Substitutions in a minibinder against thymidylate kinase

The starting design is a 71-residue helical minibinder, set against a mostly helical face of thymidylate kinase from Candidatus Azambacteria. Every reported effect comes from rating the interface of a predicted structure, so structures and outcomes alike are computed, not measured.

Target sequence: MKKRDKFIVFEGGEGSGKTTVARFILQTLENLGLKTLLTHEPGGTKLGTDIRKILLYEESIHPRTELLLFLADRAEHVERTIKPALAEGKIVICDRFDGSTFAYQGGARAVDFDLILVMNAFAKDNLVPDLYILFDVSPEVGLNREGKNVTRFEKEELDLHRRVRRAYLSMARNDDEHWAIVDAEQPLEDVKQKVLEIFKKRKII

Starting design: MLFSFEELKPAVRRQIERLRSRARGRGNSALVPELDEMLEILDRLDPNDEDELIDLFFRLFFEAQKDQARR

Predicted structure:
Amino acid sequence: MKKRDKFIVFEGGEGSGKTTVARFILQTLENLGLKTLLTHEPGGTKLGTDIRKILLYEESIHPRTELLLFLADRAEHVERTIKPALAEGKIVICDRFDGSTFAYQGGARAVDFDLILVMNAFAKDNLVPDLYILFDVSPEVGLNREGKNVTRFEKEELDLHRRVRRAYLSMARNDDEHWAIVDAEQPLEDVKQKVLEIFKKRKII
Amino acid sequence: MLFSFEELKPAVRRQIERLRSRARGRGNSALVPELDEMLEILDRLDPNDEDELIDLFFRLFFEAQKDQARR
């Protein structure tokens, strides 16, 4: 019987646990005999690894350049990694995708939605995820899990993480057909089980 | 940076007005009242209520995305 959902994206802020859950899900699907790929953005290709280094280590990057580098990474990733895996019948779990672009870069400098939408559609060659899972966590909880001292954050730094969280929640609430929300402040084992419930409901497993 | 509050409100207004003008020109009578409601919400927003402004931005973004997919 053909699988209905096969391209799944995990989104969320720092410390949400989504990477750990993604590895658990990969192992679980493989134990069930399902062909699966776990990948991520940026850096899901050889070229993407170099783009990721630029994004992480350049001390000053203009916002337009930053957006274009994320989109260039996505274009390569879709063509070289995601589409081939889907064509082979694999379930693809992608740690961050275009939801991250909209959450982190969507509001910069008097945003032109139409331009960002067109450029993203071009970068992904109109590939659309079947399901997004938002791992929702407050900035305070998430940053503490990463070992960061939240009380020493400047107001502007915390406001950025809060706005990103709000953007994700808004995206998920506007499109509940393609987005599911998981409370990632729960114990990790409960988060894992919730994701498995979602996968069963969506007939992925 | 995701949002500058001062930059975002005028950007949302411009985008509502652009989409409303396009909808009127195309005779899309169902969309115009929705956009008029969004504009009223924007005009009433507390200047310090970033969350509602972000919500309105992504509501509009979702509508624009749907309109683009119709093509």

All residues numbered above 100 belong to the target, and the rest to the binder. The binder's third helix makes most of the contact, laying I54, F57, F58, L60 and F61 across a largely nonpolar surface that includes the target's F102, F113, L117, A167 and M171. Beside it, E50, D51 and D55 form salt bridges with R163 and R166. The first helix brings Q15 to F113 and R18 to D112 and D114, while the N-terminal loop lies near L160 and R163.

The first candidate, Q15M in the first helix, leaves predicted stability about the same. Methionine rests against the target's F113 as glutamine did, so a more hydrophobic side chain seems to add little in this pose. The starting design remains the current lead.

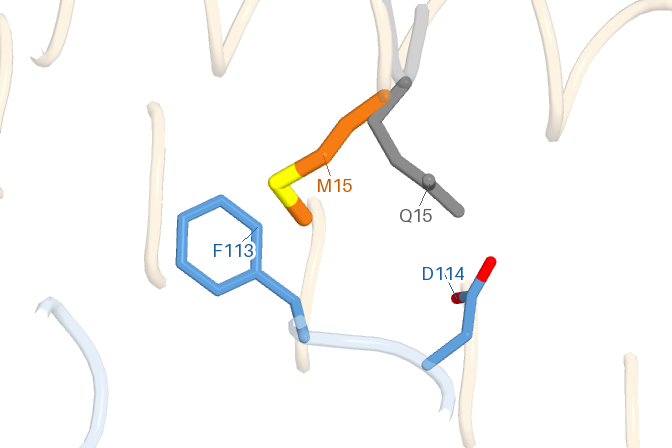
Q15M beside the target's F113 and D114, with the old side chain in gray, the new one in orange and target residues in blue. Here and below, any dashes link polar atoms that lie close in one sampled model; the description keeps to bonds found in a majority of the models.

D55T and L60Y, both in the third helix, are predicted to destabilize the complex severely. In the current lead, D55 pairs with R166 and hydrogen-bonds to S170, while L60 touches F113. The candidate has no reliable pose, so lost charge pairing and crowding by tyrosine are only possible explanations.

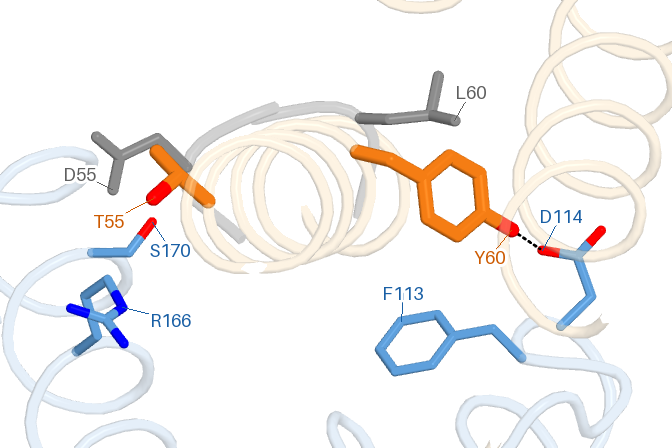
D55T and L60Y with the target's F113, D114, R166 and S170.

Combining F3P in the N-terminal loop with F58M in the third helix is predicted to stabilize the complex. The pose shifts. F3 lay against G107 and R163, whereas proline meets R109 and accepts a backbone hydrogen bond from R163, and neighboring L2 gains E156 and D159. M58 keeps phenylalanine's contacts with F102, A167, S170 and M171 and adds a backbone hydrogen bond to N174. A stiffer loop or a more adaptable buried side chain could be responsible. Both substitutions enter the current lead.

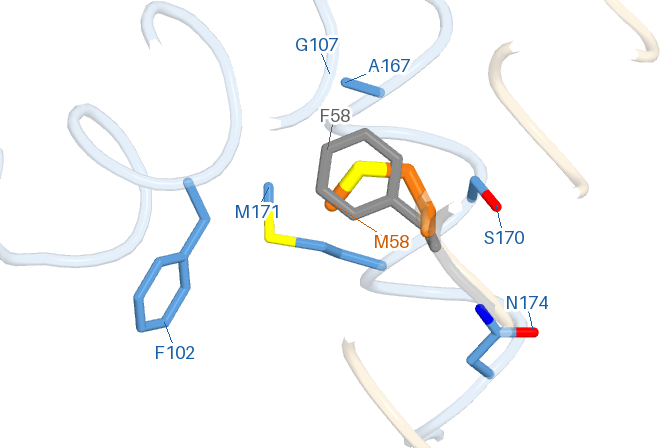
F58M among the target's F102, A167, S170, M171 and N174.

With M58L alone, the prediction is strong destabilization. Methionine's seat among F102, A167, S170 and M171 gives way to an uncertain pose. Since both phenylalanine and methionine fit here, the site may need their longer reach, which the shorter, branched leucine lacks.

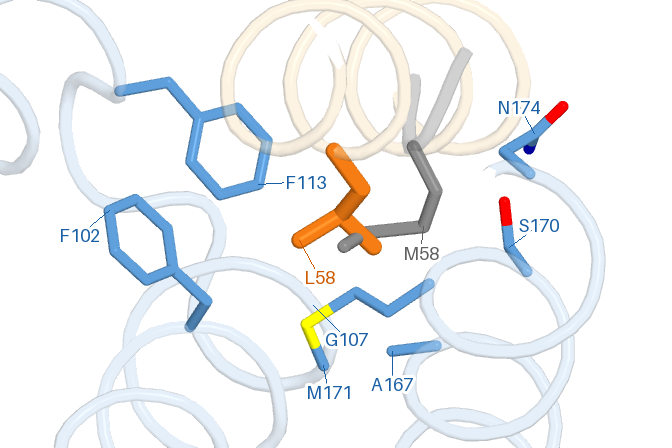
M58L with the target's F102, A167, S170 and M171.

The next candidate pairs Q15L in the first helix with I54F in the third, and is predicted to destabilize the complex greatly. In the current lead, Q15 hydrogen-bonds to the backbone of A110 and F113, and I54 fits against R163, R166 and A167. Leucine cannot make those bonds and phenylalanine may be too bulky, but no dependable pose emerges to check either idea.

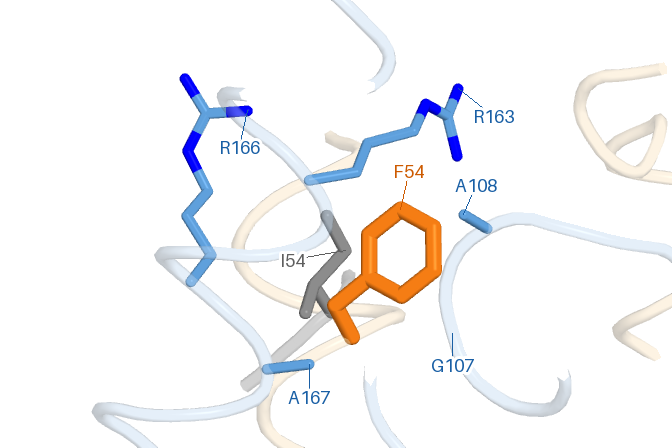
I54F near the target's R163, R166 and A167.

P3V in the loop and L19F in the first helix make no clear difference to predicted stability. Valine retains proline's contact with R109 and its backbone bond to R163, suggesting that the ring itself is dispensable. F19 presses on F113, which leucine only grazed, while the backbone bonds from L2 to E156 and M58 to N174 disappear. The current lead stays.

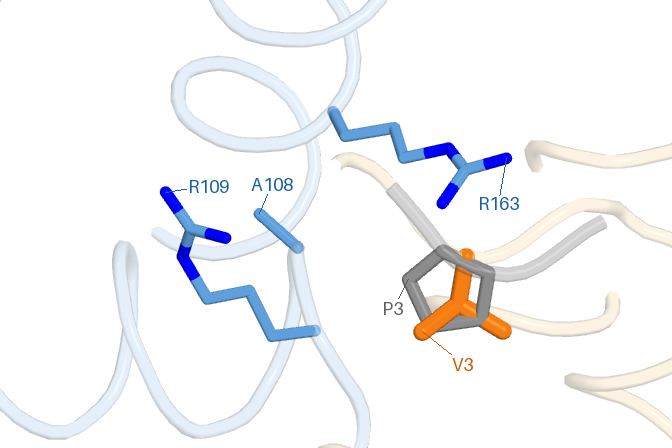
P3V next to the target's A108, R109 and R163.

F62M, in the third helix, is predicted to destabilize the complex. Methionine keeps phenylalanine's contacts with N174 and D175 and adds M171, so the local contacts do not explain the result. Farther away, L2 loses its hold on E156 and D159, which may matter more.

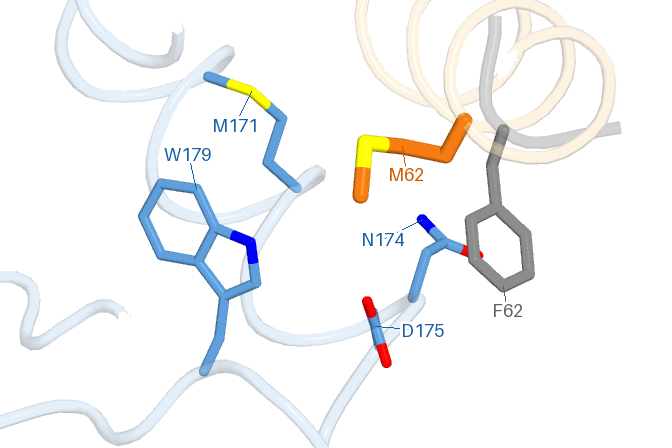
F62M with the target's M171, N174 and D175.

Two third-helix substitutions, R59H and F61Q, bring a large predicted destabilization. Position 59 only brushes N174 with either side chain. F61, however, spans F102, G106, F113, I116 and L117, and glutamine retains only F102 and F113. A smaller, polar group in this hydrophobic patch is the likelier cause, though it is not tested alone.

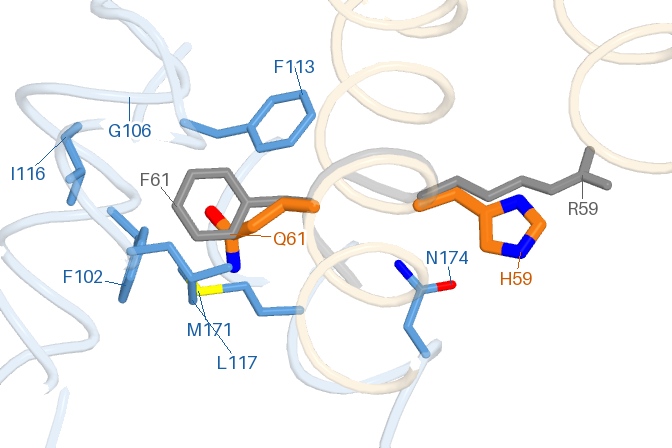
F61Q and R59H with the target's F102, F113, I116, L117 and N174.

L2A in the loop, together with Q15M, is predicted to destabilize the complex. Leucine touches R109, E156, D159, L160 and R163, while alanine scarcely reaches A108 and R163. M15 stays against D112 and F113 but lacks glutamine's hydrogen bonds. The earlier neutral result for Q15M points toward L2A, although that comparison preceded the pose shift and those bonds.

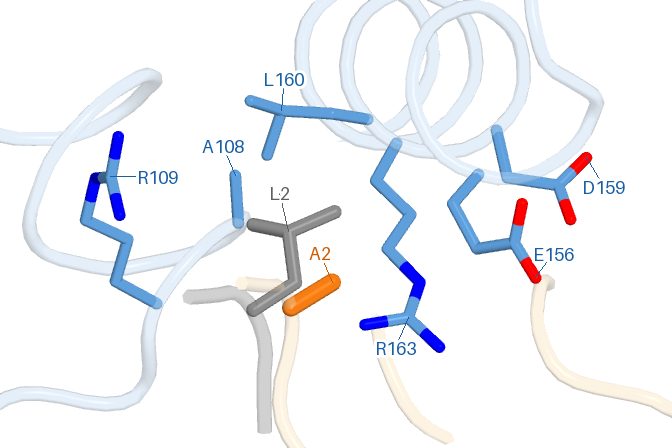
L2A with the target's R109, E156, D159, L160 and R163.

For Q65H, late in the third helix, the predicted outcome is a sharp destabilization. Glutamine lies against L117, and with histidine the binder cannot be placed reliably. A rigid ring may fit poorly here, but one modest contact does not account for so large an effect.

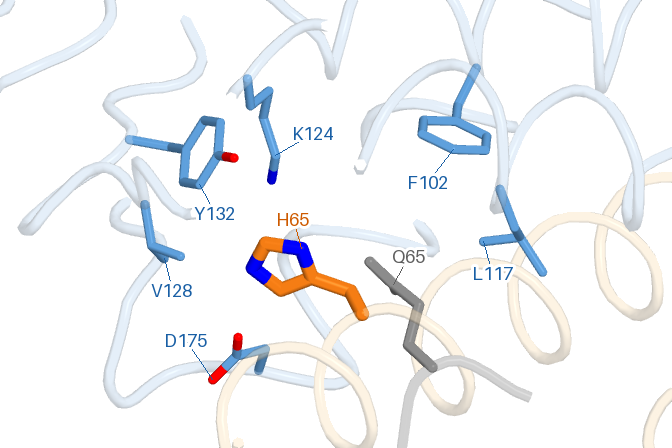
Q65H near the target's F102, L117 and D175.

L19T in the first helix and I54K in the third are predicted to destabilize the complex heavily. L19 is only marginally in contact with F113, whereas I54 sits against R163, R166 and A167. The candidate's pose is uncertain, but lysine would plausibly be repelled by the two arginines.

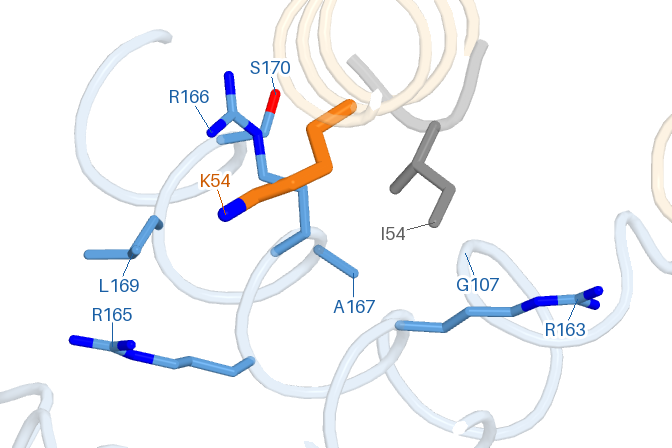
I54K laid onto the earlier design's pose, near the target's R163, R166 and A167.

D43A, in the second helix, is predicted to stabilize the complex. Neither residue touches the target consistently, and the only contact change is loss of the M58 backbone bond to N174, so the interface offers no explanation. Alanine's preference for helices may help the binder's own fold. This candidate becomes the current lead.

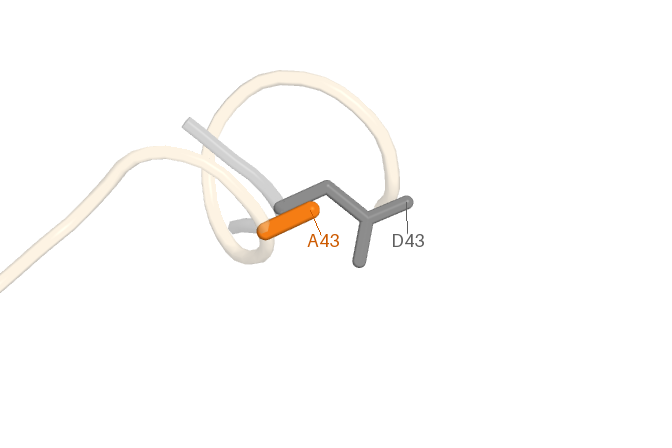
D43A, with no target residue close enough to be drawn.

Changing the third helix with F62H and Q68R is predicted to stabilize the complex. Histidine gives up phenylalanine's contact with D175 but stays against N174 and hydrogen-bonds to its backbone, which suits this polar edge. Q68 had no lasting contact, while the longer arginine reaches L117 and V118. Either could supply the gain, and both are carried into the current lead.

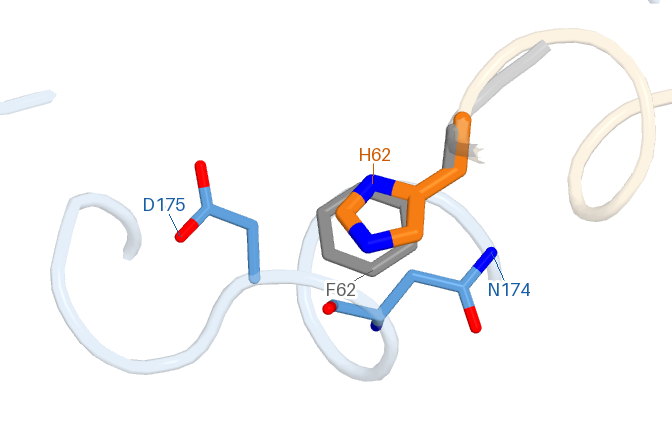
F62H beside the target's N174 and D175.

Predicted stability falls with L19N in the first helix and F57K in the third. Asparagine trades leucine's packing on F113 for a hydrogen bond to D114. Lysine replaces phenylalanine's packing on G106 and A110 with a G107 contact and bonds to the backbone of G106 and R109. Q15 also loses both backbone bonds. The new polar contacts apparently do not repay what is lost.

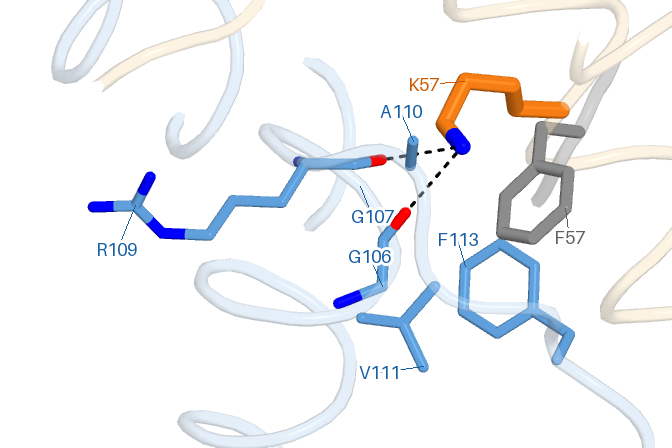
F57K with the target's G106, G107, R109 and A110.

L8Q in the first helix plus A64Y in the third is predicted to destabilize the complex markedly. L8 rests on R109 and A110, whereas glutamine only skims A108 and A110. Tyrosine keeps alanine's contact with F113 and adds D114, but the bonds from P3 to R163 and Q15 to A110 vanish. Lost nonpolar packing or the added bulk may unsettle this side of the interface.

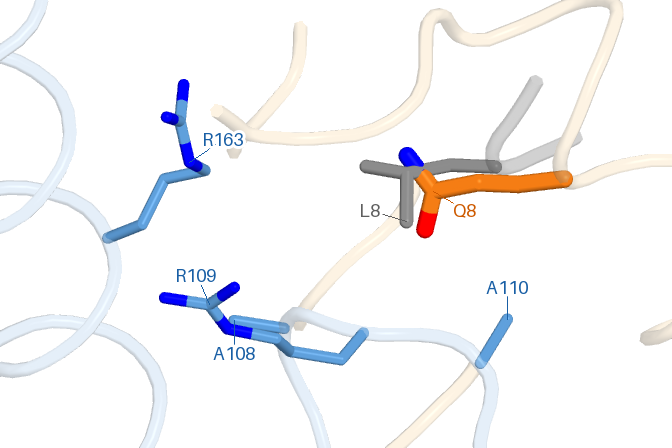
L8Q near the target's A108, R109 and A110.

A candidate carrying D51L and F61R in the third helix is predicted to be far less stable in complex. Leucine cannot keep the D51 salt bridge to R166, and arginine would bring a charge where F61 meets F102, F113, I116 and L117. Both are plausible costs, though no trustworthy pose is available.

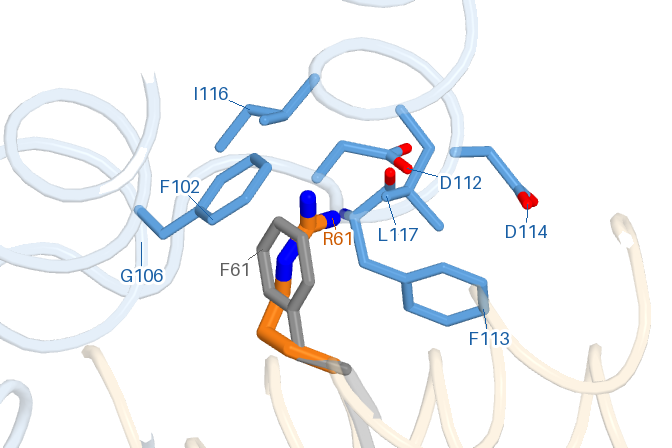
F61R laid onto the earlier design's pose, among the target's F102, F113, I116 and L117.

In the first helix, Q15H and R22H are predicted to destabilize the complex substantially. H15 touches D112 and F113 without glutamine's bonds to the target backbone. H22, shorter and mostly uncharged, loses arginine's salt bridge to D114 and makes no consistent contact. Removing two polar anchors together probably loosens this helix.

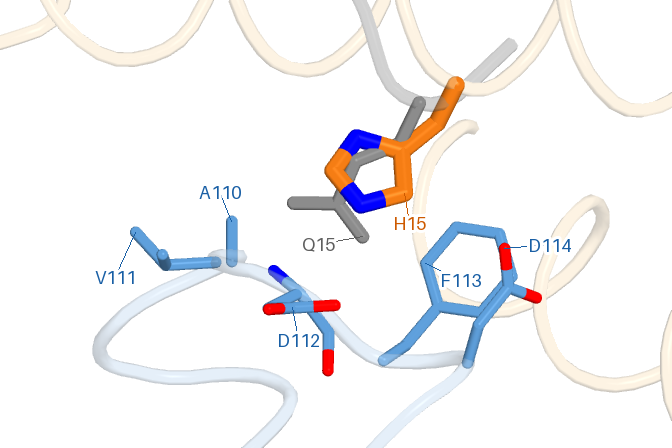
Q15H with the target's A110, D112 and F113.

L2W in the loop and R68I in the third helix are predicted to destabilize the complex. Tryptophan keeps R163 but leaves leucine's other partners, moving to G107 and A167 and hydrogen-bonding to the A103 backbone. P3 loses its contacts with R109 and R163, suggesting that the large ring displaces the loop. Isoleucine keeps arginine's contact with L117 but misses V118.

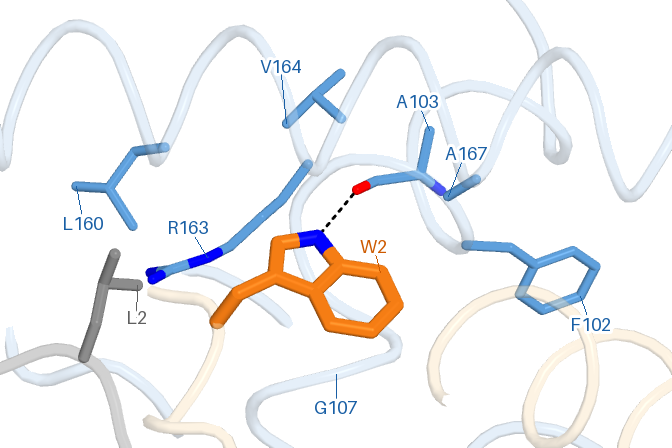
L2W with the old binder laid onto the new pose, near the target's A103, G107, R163 and A167.

The best design overall carries F3P, D43A, F58M, F62H and Q68R. Its complex is predicted to be far more stable than the starting one, and its interface is modelled with confidence.

Final design: MLPSFEELKPAVRRQIERLRSRARGRGNSALVPELDEMLEILARLDPNDEDELIDLFMRLFHEAQKDRARR

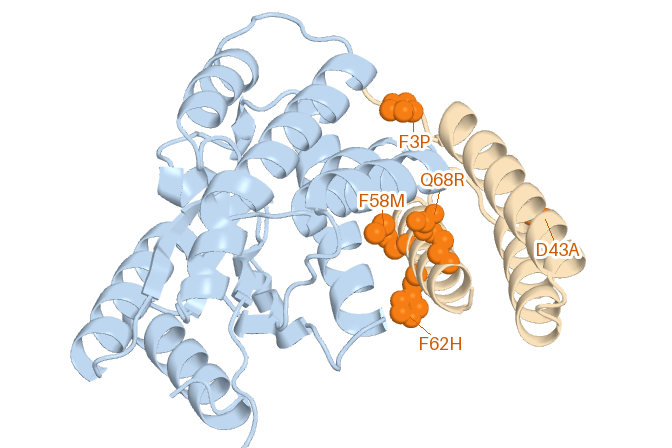
The final complex, with the target in pale blue, the binder in pale orange and side chains that differ from the start as orange spheres.

The predictions favor a nonpolar center on the binder's third helix: isoleucine at 54 against A167, aromatic rings at 57 and 61 over G106 and the F102, F113 and L117 patch, and methionine at 58 reaching M171. Around it, they favor acidic residues at 50, 51 and 55 facing R163 and R166, arginines at 18 and 22 facing D112 and D114, and glutamine at 15 bonding to the target backbone. Leucines at 2 and 8 hold the N-terminal end, with proline or valine at 3. Histidine at 62 with arginine at 68 suits the far edge, and alanine is preferred at 43, away from the interface.

The clearest things to avoid are leucine at 58, methionine at 62 and histidine at 65, each unfavorable on its own. Paired substitutions also argue, less directly, against polar or charged groups in the nonpolar center, removal of the flanking salt bridges, and a much smaller or larger side chain at position 2.